The target is a cation transporter from Thermaceae, possibly a single domain of it: MTPETSIRVGYLAVSGLTCADCAEEVQEALLEAEGVRMAAVFPEEGLAAVAYAPKITRRANLLLLVKAAAITHGRDYQAGWMGSRRMLGGEE
The starting binder is a nanobody, numbered straight along the chain: QVQLQESGGGLVQAGDSLRLSCTTSGSSFDVLTYGWFRQAPGEEREFGASIRRNGSTRYADSVKGRFTISRDNAKNTVYLQMNSLKAEDTAVYYCAAINHDGASDWEDIFYWGQGTQVTVSS

Structure prediction before any mutation:
Amino acid sequence: MTPETSIRVGYLAVSGLTCADCAEEVQEALLEAEGVRMAAVFPEEGLAAVAYAPKITRRANLLLLVKAAAITHGRDYQAGWMGSRRMLGGEE
Amino acid sequence: QVQLQESGGGLVQAGDSLRLSCTTSGSSFDVLTYGWFRQAPGEEREFGASIRRNGSTRYADSVKGRFTISRDNAKNTVYLQMNSLKAEDTAVYYCAAINHDGASDWEDIFYWGQGTQVTVSS
């Protein structure tokens, strides 16, 4: 049985992305989650987006990964959950 | 306004290779991340591979070592090289893109192509 049967797009509000490497740090942190497939961080909008499998990775795990990256790199950035939706074409 | 067009699908035999292409068209823009997903009949769409603008990649375990994603930023094109194809790879393959061109609605930053059929007979 394959665990990747459903993909959602999750949106995170991110603040404190004040350094040159901060956006990349957050993106890499999100991609460490087993169920995250695509991620992008838009530092000018204070936004991160992820395509992820919620049966594998929960939203709380994503928030924790960003917090852990901030601690690891000595940064002040943080993330909060904005919402999610199903990816188009995944509703069969 | 962003449009993705897949090509390169077809009917092949197990063990064969195929290369899929996905070209982005519309207004000038920077695509941050491309992805390839696939959907078998009666199943949900599943992740295959993704590539960021800087060239770093991710693969689903089911295709790792057999599929290679690459991109040509000058042509706004992403590729999926599929080697050692198996019957279970049969699916419609969809290109996806994340675009950072100042969209005011955060649902508008993910884009999908129409899909290209890949059929692998044994």
Every structure and every verdict on binding below comes from a computed score of a predicted interface, and nothing has been measured.

Step 1. Starting from the first design, what happens when two neighbors in the binder's CDR3 change together, I109L + F110L?

Result: computed binding goes down with I109L + F110L, and the starting design stays the running best. I109 sits against target Y11 and F42, while F110 fills a patch of V9, A49, A51 and M87. The model finds no reliable placement for either leucine. Leucine lacks the aromatic ring of F110, which may cost contact in that greasy patch, but the pair is not separated.

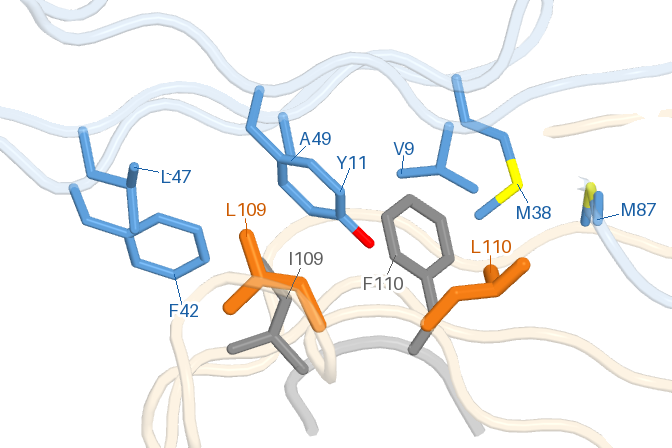
Close-up of I109L + F110L near target V9, Y11, F42 and M87, with the old side chains gray, the new ones orange and the target's residues blue. These views use one predicted model apiece and draw its polar contacts as dashes; some don't hold up in repeat predictions, and the text doesn't count them.

Step 2. What if CDR3 takes W106L + F110Y instead?

Result: the modelled interface deteriorates with W106L + F110Y, so the running best is unchanged. W106 lies over Y11, L47 and M82 on the target's strands, and F110 again covers V9, A49, A51 and M87. Neither replacement gets a trustworthy pose. A likely factor is that leucine offers less surface than tryptophan, though the tyrosine could matter as much.

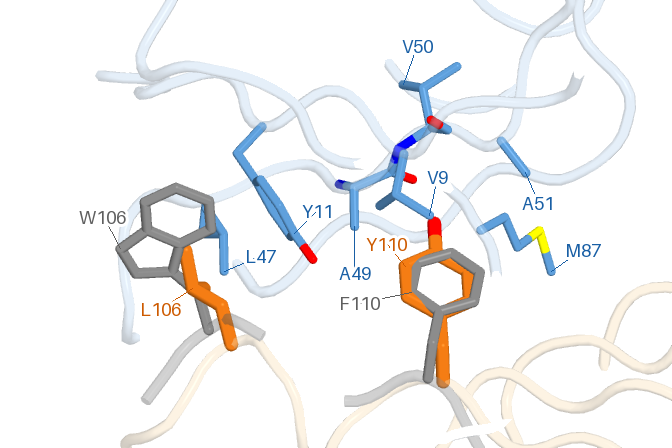
Close-up of W106L + F110Y, with target Y11, L47, A49 and M87 among the residues drawn.

Step 3. Can a CDR2 mutation and another CDR3 mutation, R58Y + F110I, do better?

Result: R58Y + F110I sends computed binding down, and the running best holds. R58 only grazes target L31 and R37 to begin with, whereas F110 has its full set of hydrophobic neighbors. Both new residues lack a dependable position in the model. Isoleucine is greasy but not aromatic, which may suit the F110 patch less well; R58Y remains untested alone.

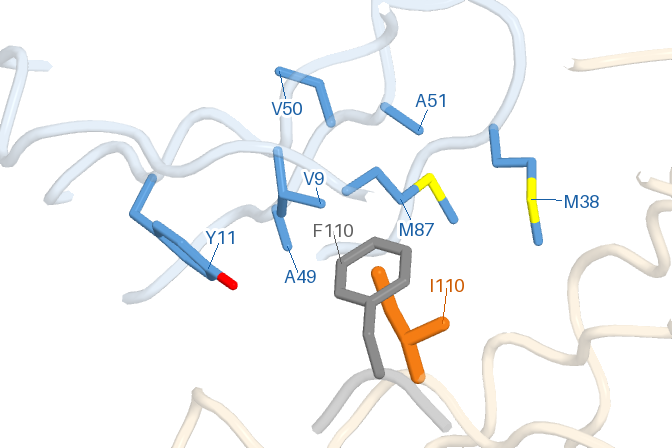
Close-up of F110I beside target V9, A49, A51 and M87.

Step 4. How does CDR1 respond to larger side chains, T33L + G35W?

Result: with T33L + G35W the modelled interface deteriorates, and the running best is kept. T33 rests on target M38, a strand residue, and G35 lies close to the same methionine with no side chain to speak of. The enlarged residues have no reliable pose. Crowding around M38 is a reasonable inference, since both mutations add bulk there.

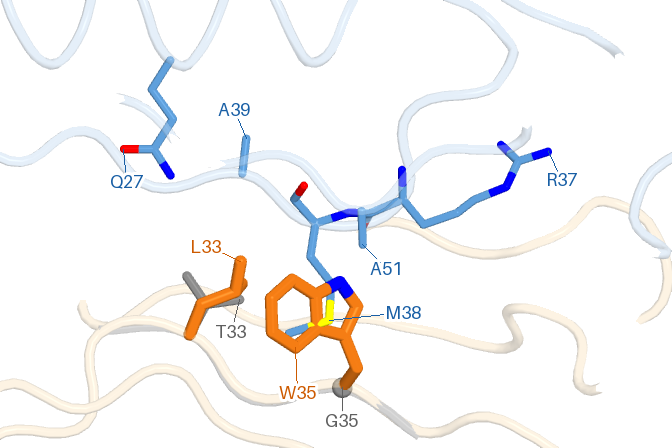
Close-up of T33L + G35W laid onto the earlier design's pose, with target R37, M38 and A39 among the residues drawn.

Step 5. What does a swap between two positive residues in CDR2 do when paired with a small CDR3 change, R58K + N99S?

Result: computed binding goes up by a large margin with R58K + N99S, which becomes the running best. R58 makes only slight contact with L31 and R37; K58 hydrogen-bonds to the backbone of target L31, A33 and V36 and rests against V36. Residue 99 lightly contacts F42 before and after. The new polar contacts of lysine plausibly help, even though R52 loses its salt bridge with E24. N99S could still contribute.

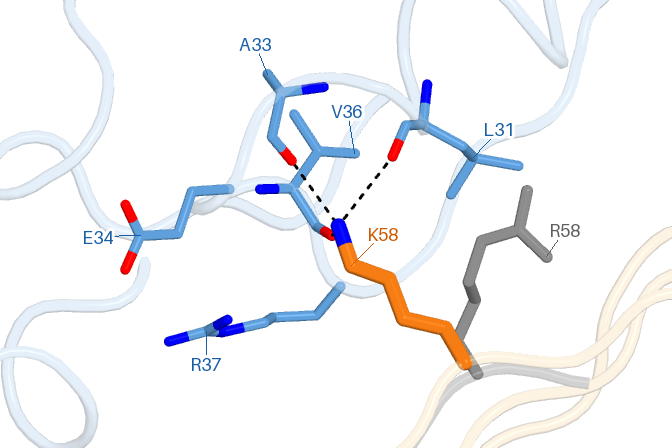
Close-up of R58K near target L31, A33, V36 and R37.

Step 6. What follows from adding a ring in CDR1 and reversing a charge in CDR3, G35F + E107K?

Result: G35F + E107K makes the modelled interface deteriorate badly, and the running best stays. G35 sits lightly by target M38, and E107 forms a salt bridge with R85. Neither new side chain is placed with confidence. Phenylalanine may be too big for the space glycine occupies, in line with G35W, but the loss of the E107 salt bridge cannot be ruled out as a cause.

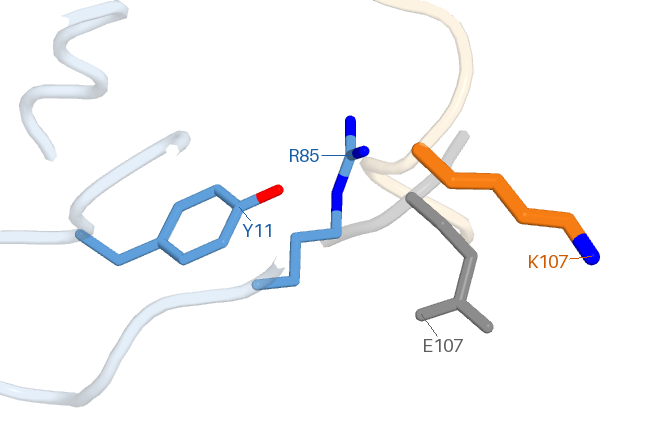
Close-up of E107K near target Y11 and R85.

Step 7. Can charges be placed near the middle of the interface, with Y34E + I98R?

Result: computed binding goes down sharply with Y34E + I98R, leaving the running best as it was. Y34, in CDR1, just reaches M38. I98, in CDR3, lies against M38, A39, A40 and F42, and the model gives no reliable pose for either charged replacement. An arginine among those mostly hydrophobic target residues is probably costly, though Y34E is not tested separately.

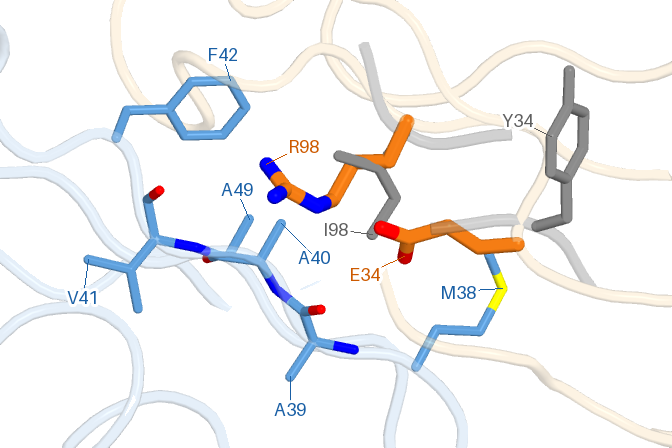
Close-up of Y34E + I98R laid onto the earlier design's pose, with target M38, A39, A40 and F42 among the residues drawn.

Step 8. What if two CDR2 residues change along the helix and the loop after it, R52K + K58H?

Result: the modelled interface deteriorates greatly with R52K + K58H, so the running best is retained. K52 keeps Q27 and L31 and even gains salt bridges with E24 and E28. H58, however, has only slight contact with V36 and R37, and the hydrogen bonds of K58 to the target's backbone are gone. That loss may outweigh the gains, including new contacts by W106, I109 and F110.

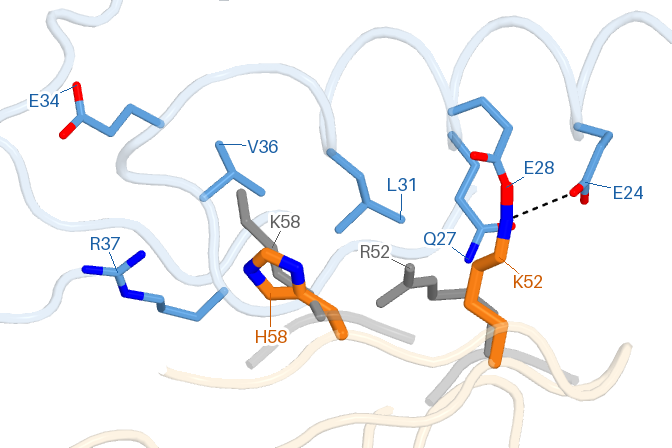
Close-up of R52K + K58H, with target E24, E28, L31 and V36 among the residues drawn.

Step 9. Does CDR3 accept more hydrophobic bulk, as S99L + I109W?

Result: S99L + I109W lowers computed binding by a wide margin, and the running best carries on. S99 lightly meets F42, while I109 rests on Y11 and F42. Both replacements are left without a believable pose. The added size may not fit, but which of the two is responsible stays open.

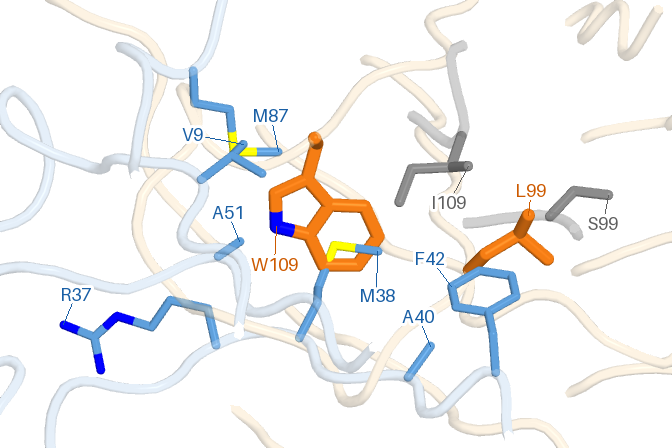
Close-up of S99L + I109W laid onto the earlier design's pose, with target V9, M38, F42 and M87 among the residues drawn.

Step 10. What happens if two polar residues become aliphatic, T33V + R52L?

Result: computed binding is about level with T33V + R52L, and the running best is not replaced. V33 still covers M38 but drops the hydrogen bond T33 makes to the backbone of A39. L52 keeps the contacts with Q27 and L31. W106 gains L47 and F110 gains A51, while K58 loses V36. Valine is close to threonine in size, which may be why the change is tolerated.

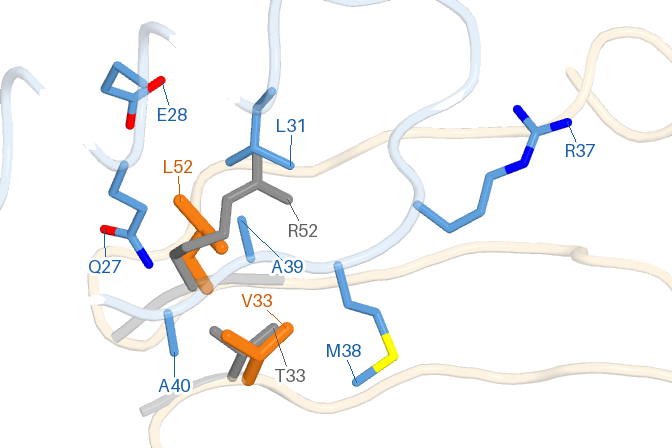
Close-up of T33V + R52L, with target Q27, L31, M38 and A39 among the residues drawn.

Step 11. How do a longer CDR2 residue and a smaller CDR3 aromatic fare together, S50Q + W106F?

Result: the modelled interface deteriorates with S50Q + W106F, and the running best remains. S50 hydrogen-bonds to the backbone of R37; Q50 only brushes L31, R37, M38 and A39. F106 keeps its contacts with Y11, including a backbone hydrogen bond, but trades M82 for E45 and L47. The lost S50 bond is one plausible cost, and the smaller ring at 106 another candidate.

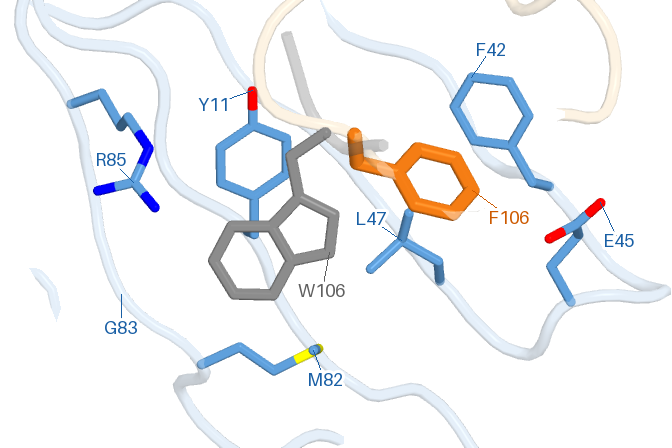
Close-up of W106F, with target Y11, E45, L47 and M82 among the residues drawn.

Step 12. What do two new arginines do, S56R in CDR2 and E107R in CDR3?

Result: S56R + E107R improves the modelled interface, and this pair is carried forward as the running best. S56 hardly meets helix residue E28, whereas R56 forms a salt bridge with it, a natural match of opposite charges. E107 gives up its salt bridge with R85, and R107 instead lies on Y11 with a backbone hydrogen bond. The share of each mutation is unknown.

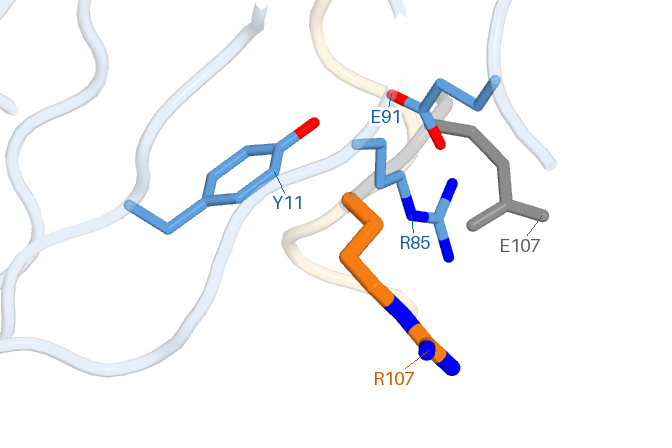
Close-up of E107R near target Y11, R85 and E91.

Step 13. What if the arginine at 56 becomes valine while an aspartate in CDR3 becomes serine, R56V + D108S?

Result: computed binding goes down steeply with R56V + D108S, and the running best stands. V56 has no lasting target contact, and being uncharged it cannot replace the salt bridge to E28. Residue 108 has no lasting contact before or after, yet R107 loses its contacts with Y11, so D108S may still play a part.

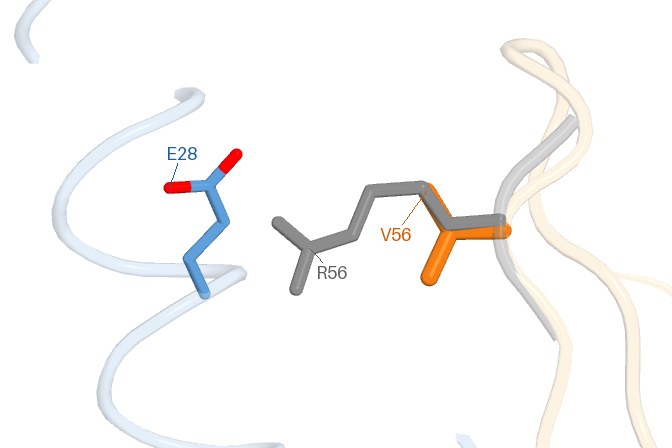
Close-up of R56V near target E28.

Step 14. Do smaller and larger aliphatic swaps balance out in T33L + F110V?

Result: with T33L + F110V the modelled interface deteriorates strongly, and the running best is unaltered. T33 sits on M38 and F110 on V9, A49, A51 and M87, but neither replacement is confidently placed. Valine is much smaller than phenylalanine and probably fills the patch poorly, while T33L may add its own cost.

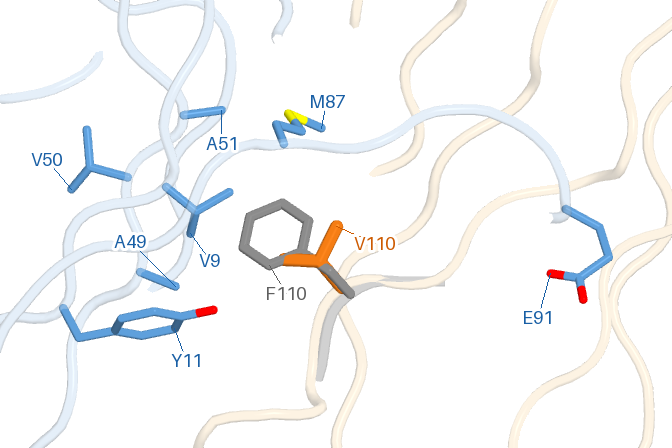
Close-up of F110V, with target V9, A49, A51 and M87 among the residues drawn.

Step 15. What comes of a polar CDR1 swap and a slight trim in CDR3, T33N + I98V?

Result: T33N + I98V takes computed binding far down, and the running best persists. N33 keeps M38 and hydrogen-bonds to the backbone of A39. V98 holds M38 and A40 but loses A39 and F42, as its smaller size might suggest. Contacts also vanish elsewhere, among them the hydrogen bond from N54 to E24.

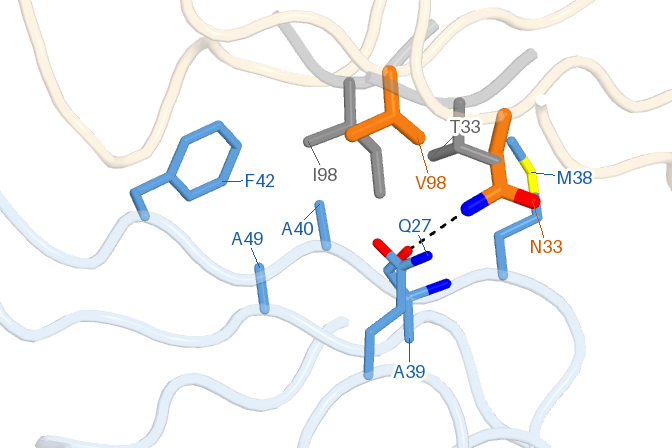
Close-up of T33N + I98V, with target M38, A39, A40 and F42 among the residues drawn.

Step 16. Can CDR2 manage with S50N + R52S?

Result: the modelled interface deteriorates heavily with S50N + R52S, so the running best is kept. N50 lies against R37 and M38 but lacks the hydrogen bond S50 makes to the backbone of R37. R52 has a salt bridge with E28 and covers Q27 and L31; S52 barely reaches the latter two. Serine is probably too short here, though S50N may share the blame.

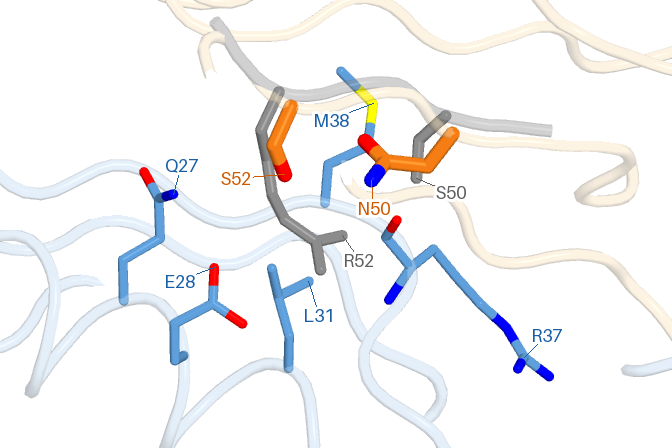
Close-up of S50N + R52S, with target Q27, E28, L31 and R37 among the residues drawn.

Step 17. Does a large ring in the middle of CDR3 help, in I98W + H100M?

Result: computed binding drops far with I98W + H100M, and the running best survives. W98 actually touches more of the target, adding V9, A49, V50 and A51, and M100 keeps F42 and E45. Meanwhile A96, R107 and F110 each lose a contact. The tryptophan's bulk may disturb its neighbors, but the contacts do not fully explain so large a fall.

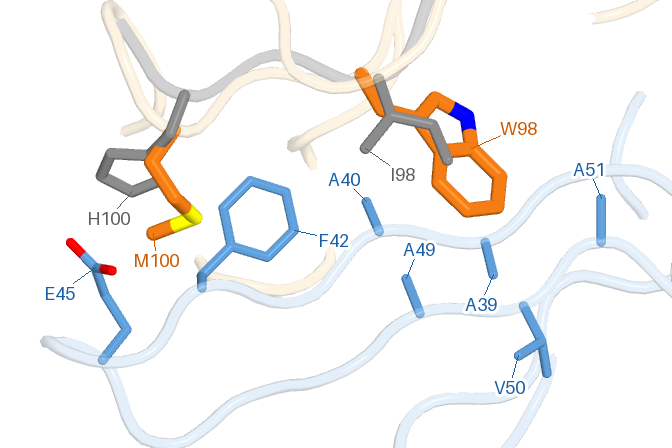
Close-up of I98W + H100M, with target A39, F42, E45 and A49 among the residues drawn.

Step 18. What about K58W in CDR2 with H100E in CDR3?

Result: K58W + H100E makes the modelled interface deteriorate markedly, and the running best does not move. K58 hydrogen-bonds to the backbone of L31, A33 and V36, and H100 rests on F42 and E45. No confident position emerges for either new residue. A glutamate near the target's own E45 would bring like charges together, a possible cost alongside losing the lysine.

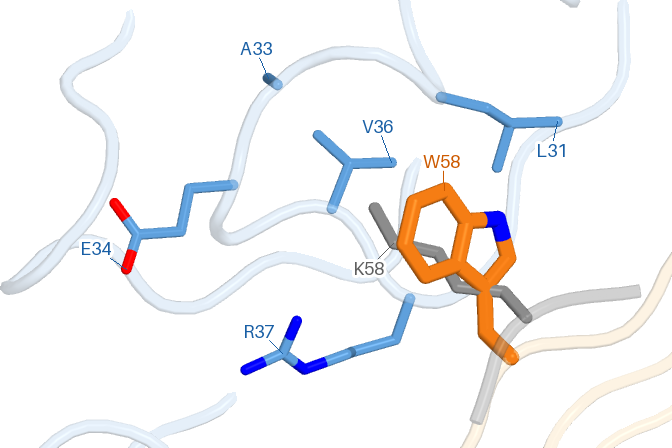
Close-up of K58W, with target L31, A33, V36 and R37 among the residues drawn.

Step 19. What do two aromatic residues bring to CDR1 and CDR2, L32W + R52H?

Result: the modelled interface improves with L32W + R52H, which becomes the running best. L32 covers A40 and F42; W32 adds A23 and V41 plus a hydrogen bond to Q27. H52 gives up the salt bridge with E28 but keeps Q27 and L31, and hydrogen-bonds to the backbone of A39. Tryptophan's larger surface probably helps, though R52H is not isolated.

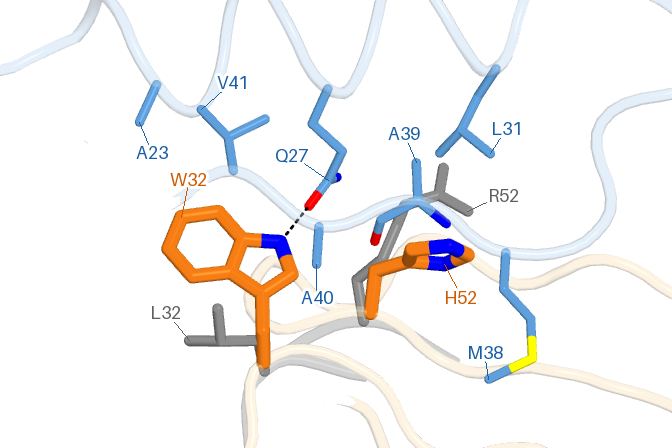
Close-up of L32W + R52H, with target A23, Q27, A39 and A40 among the residues drawn.

The last running best is the overall best, with computed binding far above the start; it carries L32W, R52H, S56R, R58K, N99S and E107R: QVQLQESGGGLVQAGDSLRLSCTTSGSSFDVWTYGWFRQAPGEEREFGASIHRNGRTKYADSVKGRFTISRDNAKNTVYLQMNSLKAEDTAVYYCAAISHDGASDWRDIFYWGQGTQVTVSS

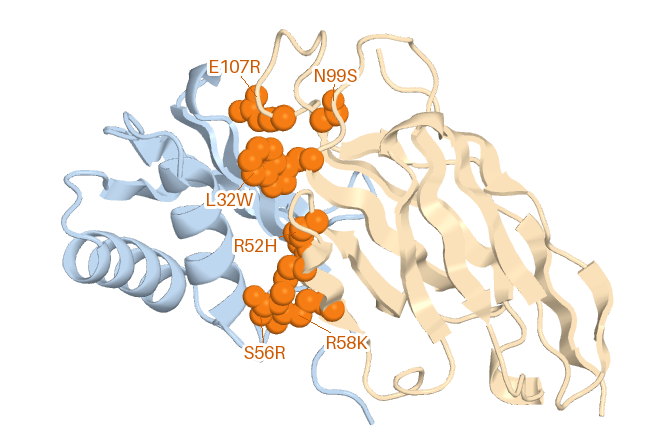
The whole final complex, with the target pale blue, the binder pale orange and the side chains that differ from the start shown as orange spheres.

What does this target want from a binder? The predictions favor a hydrophobic CDR3 core against its strands. Phenylalanine at 110 serves the patch of V9, A49, A51 and M87: leucine, tyrosine, isoleucine and valine all appear in losing pairs. Isoleucine at 98 and tryptophan at 106 also look worth keeping, and charge at 98 looks risky.

In CDR1, a broad aromatic at 32 suits the surface around A23, A40 and F42. Position 33 seems to want something compact, such as threonine or valine, and 35 looks best left as glycine.

In CDR2, lysine at 58 is favored for its hydrogen bonds to the target's backbone, and arginine at 56 for pairing with E28. Serine at 50 bonds to the backbone of R37, and both longer replacements sit in losing pairs. Position 52 is more flexible: leucine holds level and histidine belongs to an improving pair, while serine and lysine appear in losing ones. A salt bridge there is neither required nor sufficient.

At 107, arginine is part of a gain and lysine part of a loss, so charge alone does not settle that position. Every step changes two residues, so these remain leanings to test one mutation at a time. More contact is not a safe guide either, as I98W + H100M shows.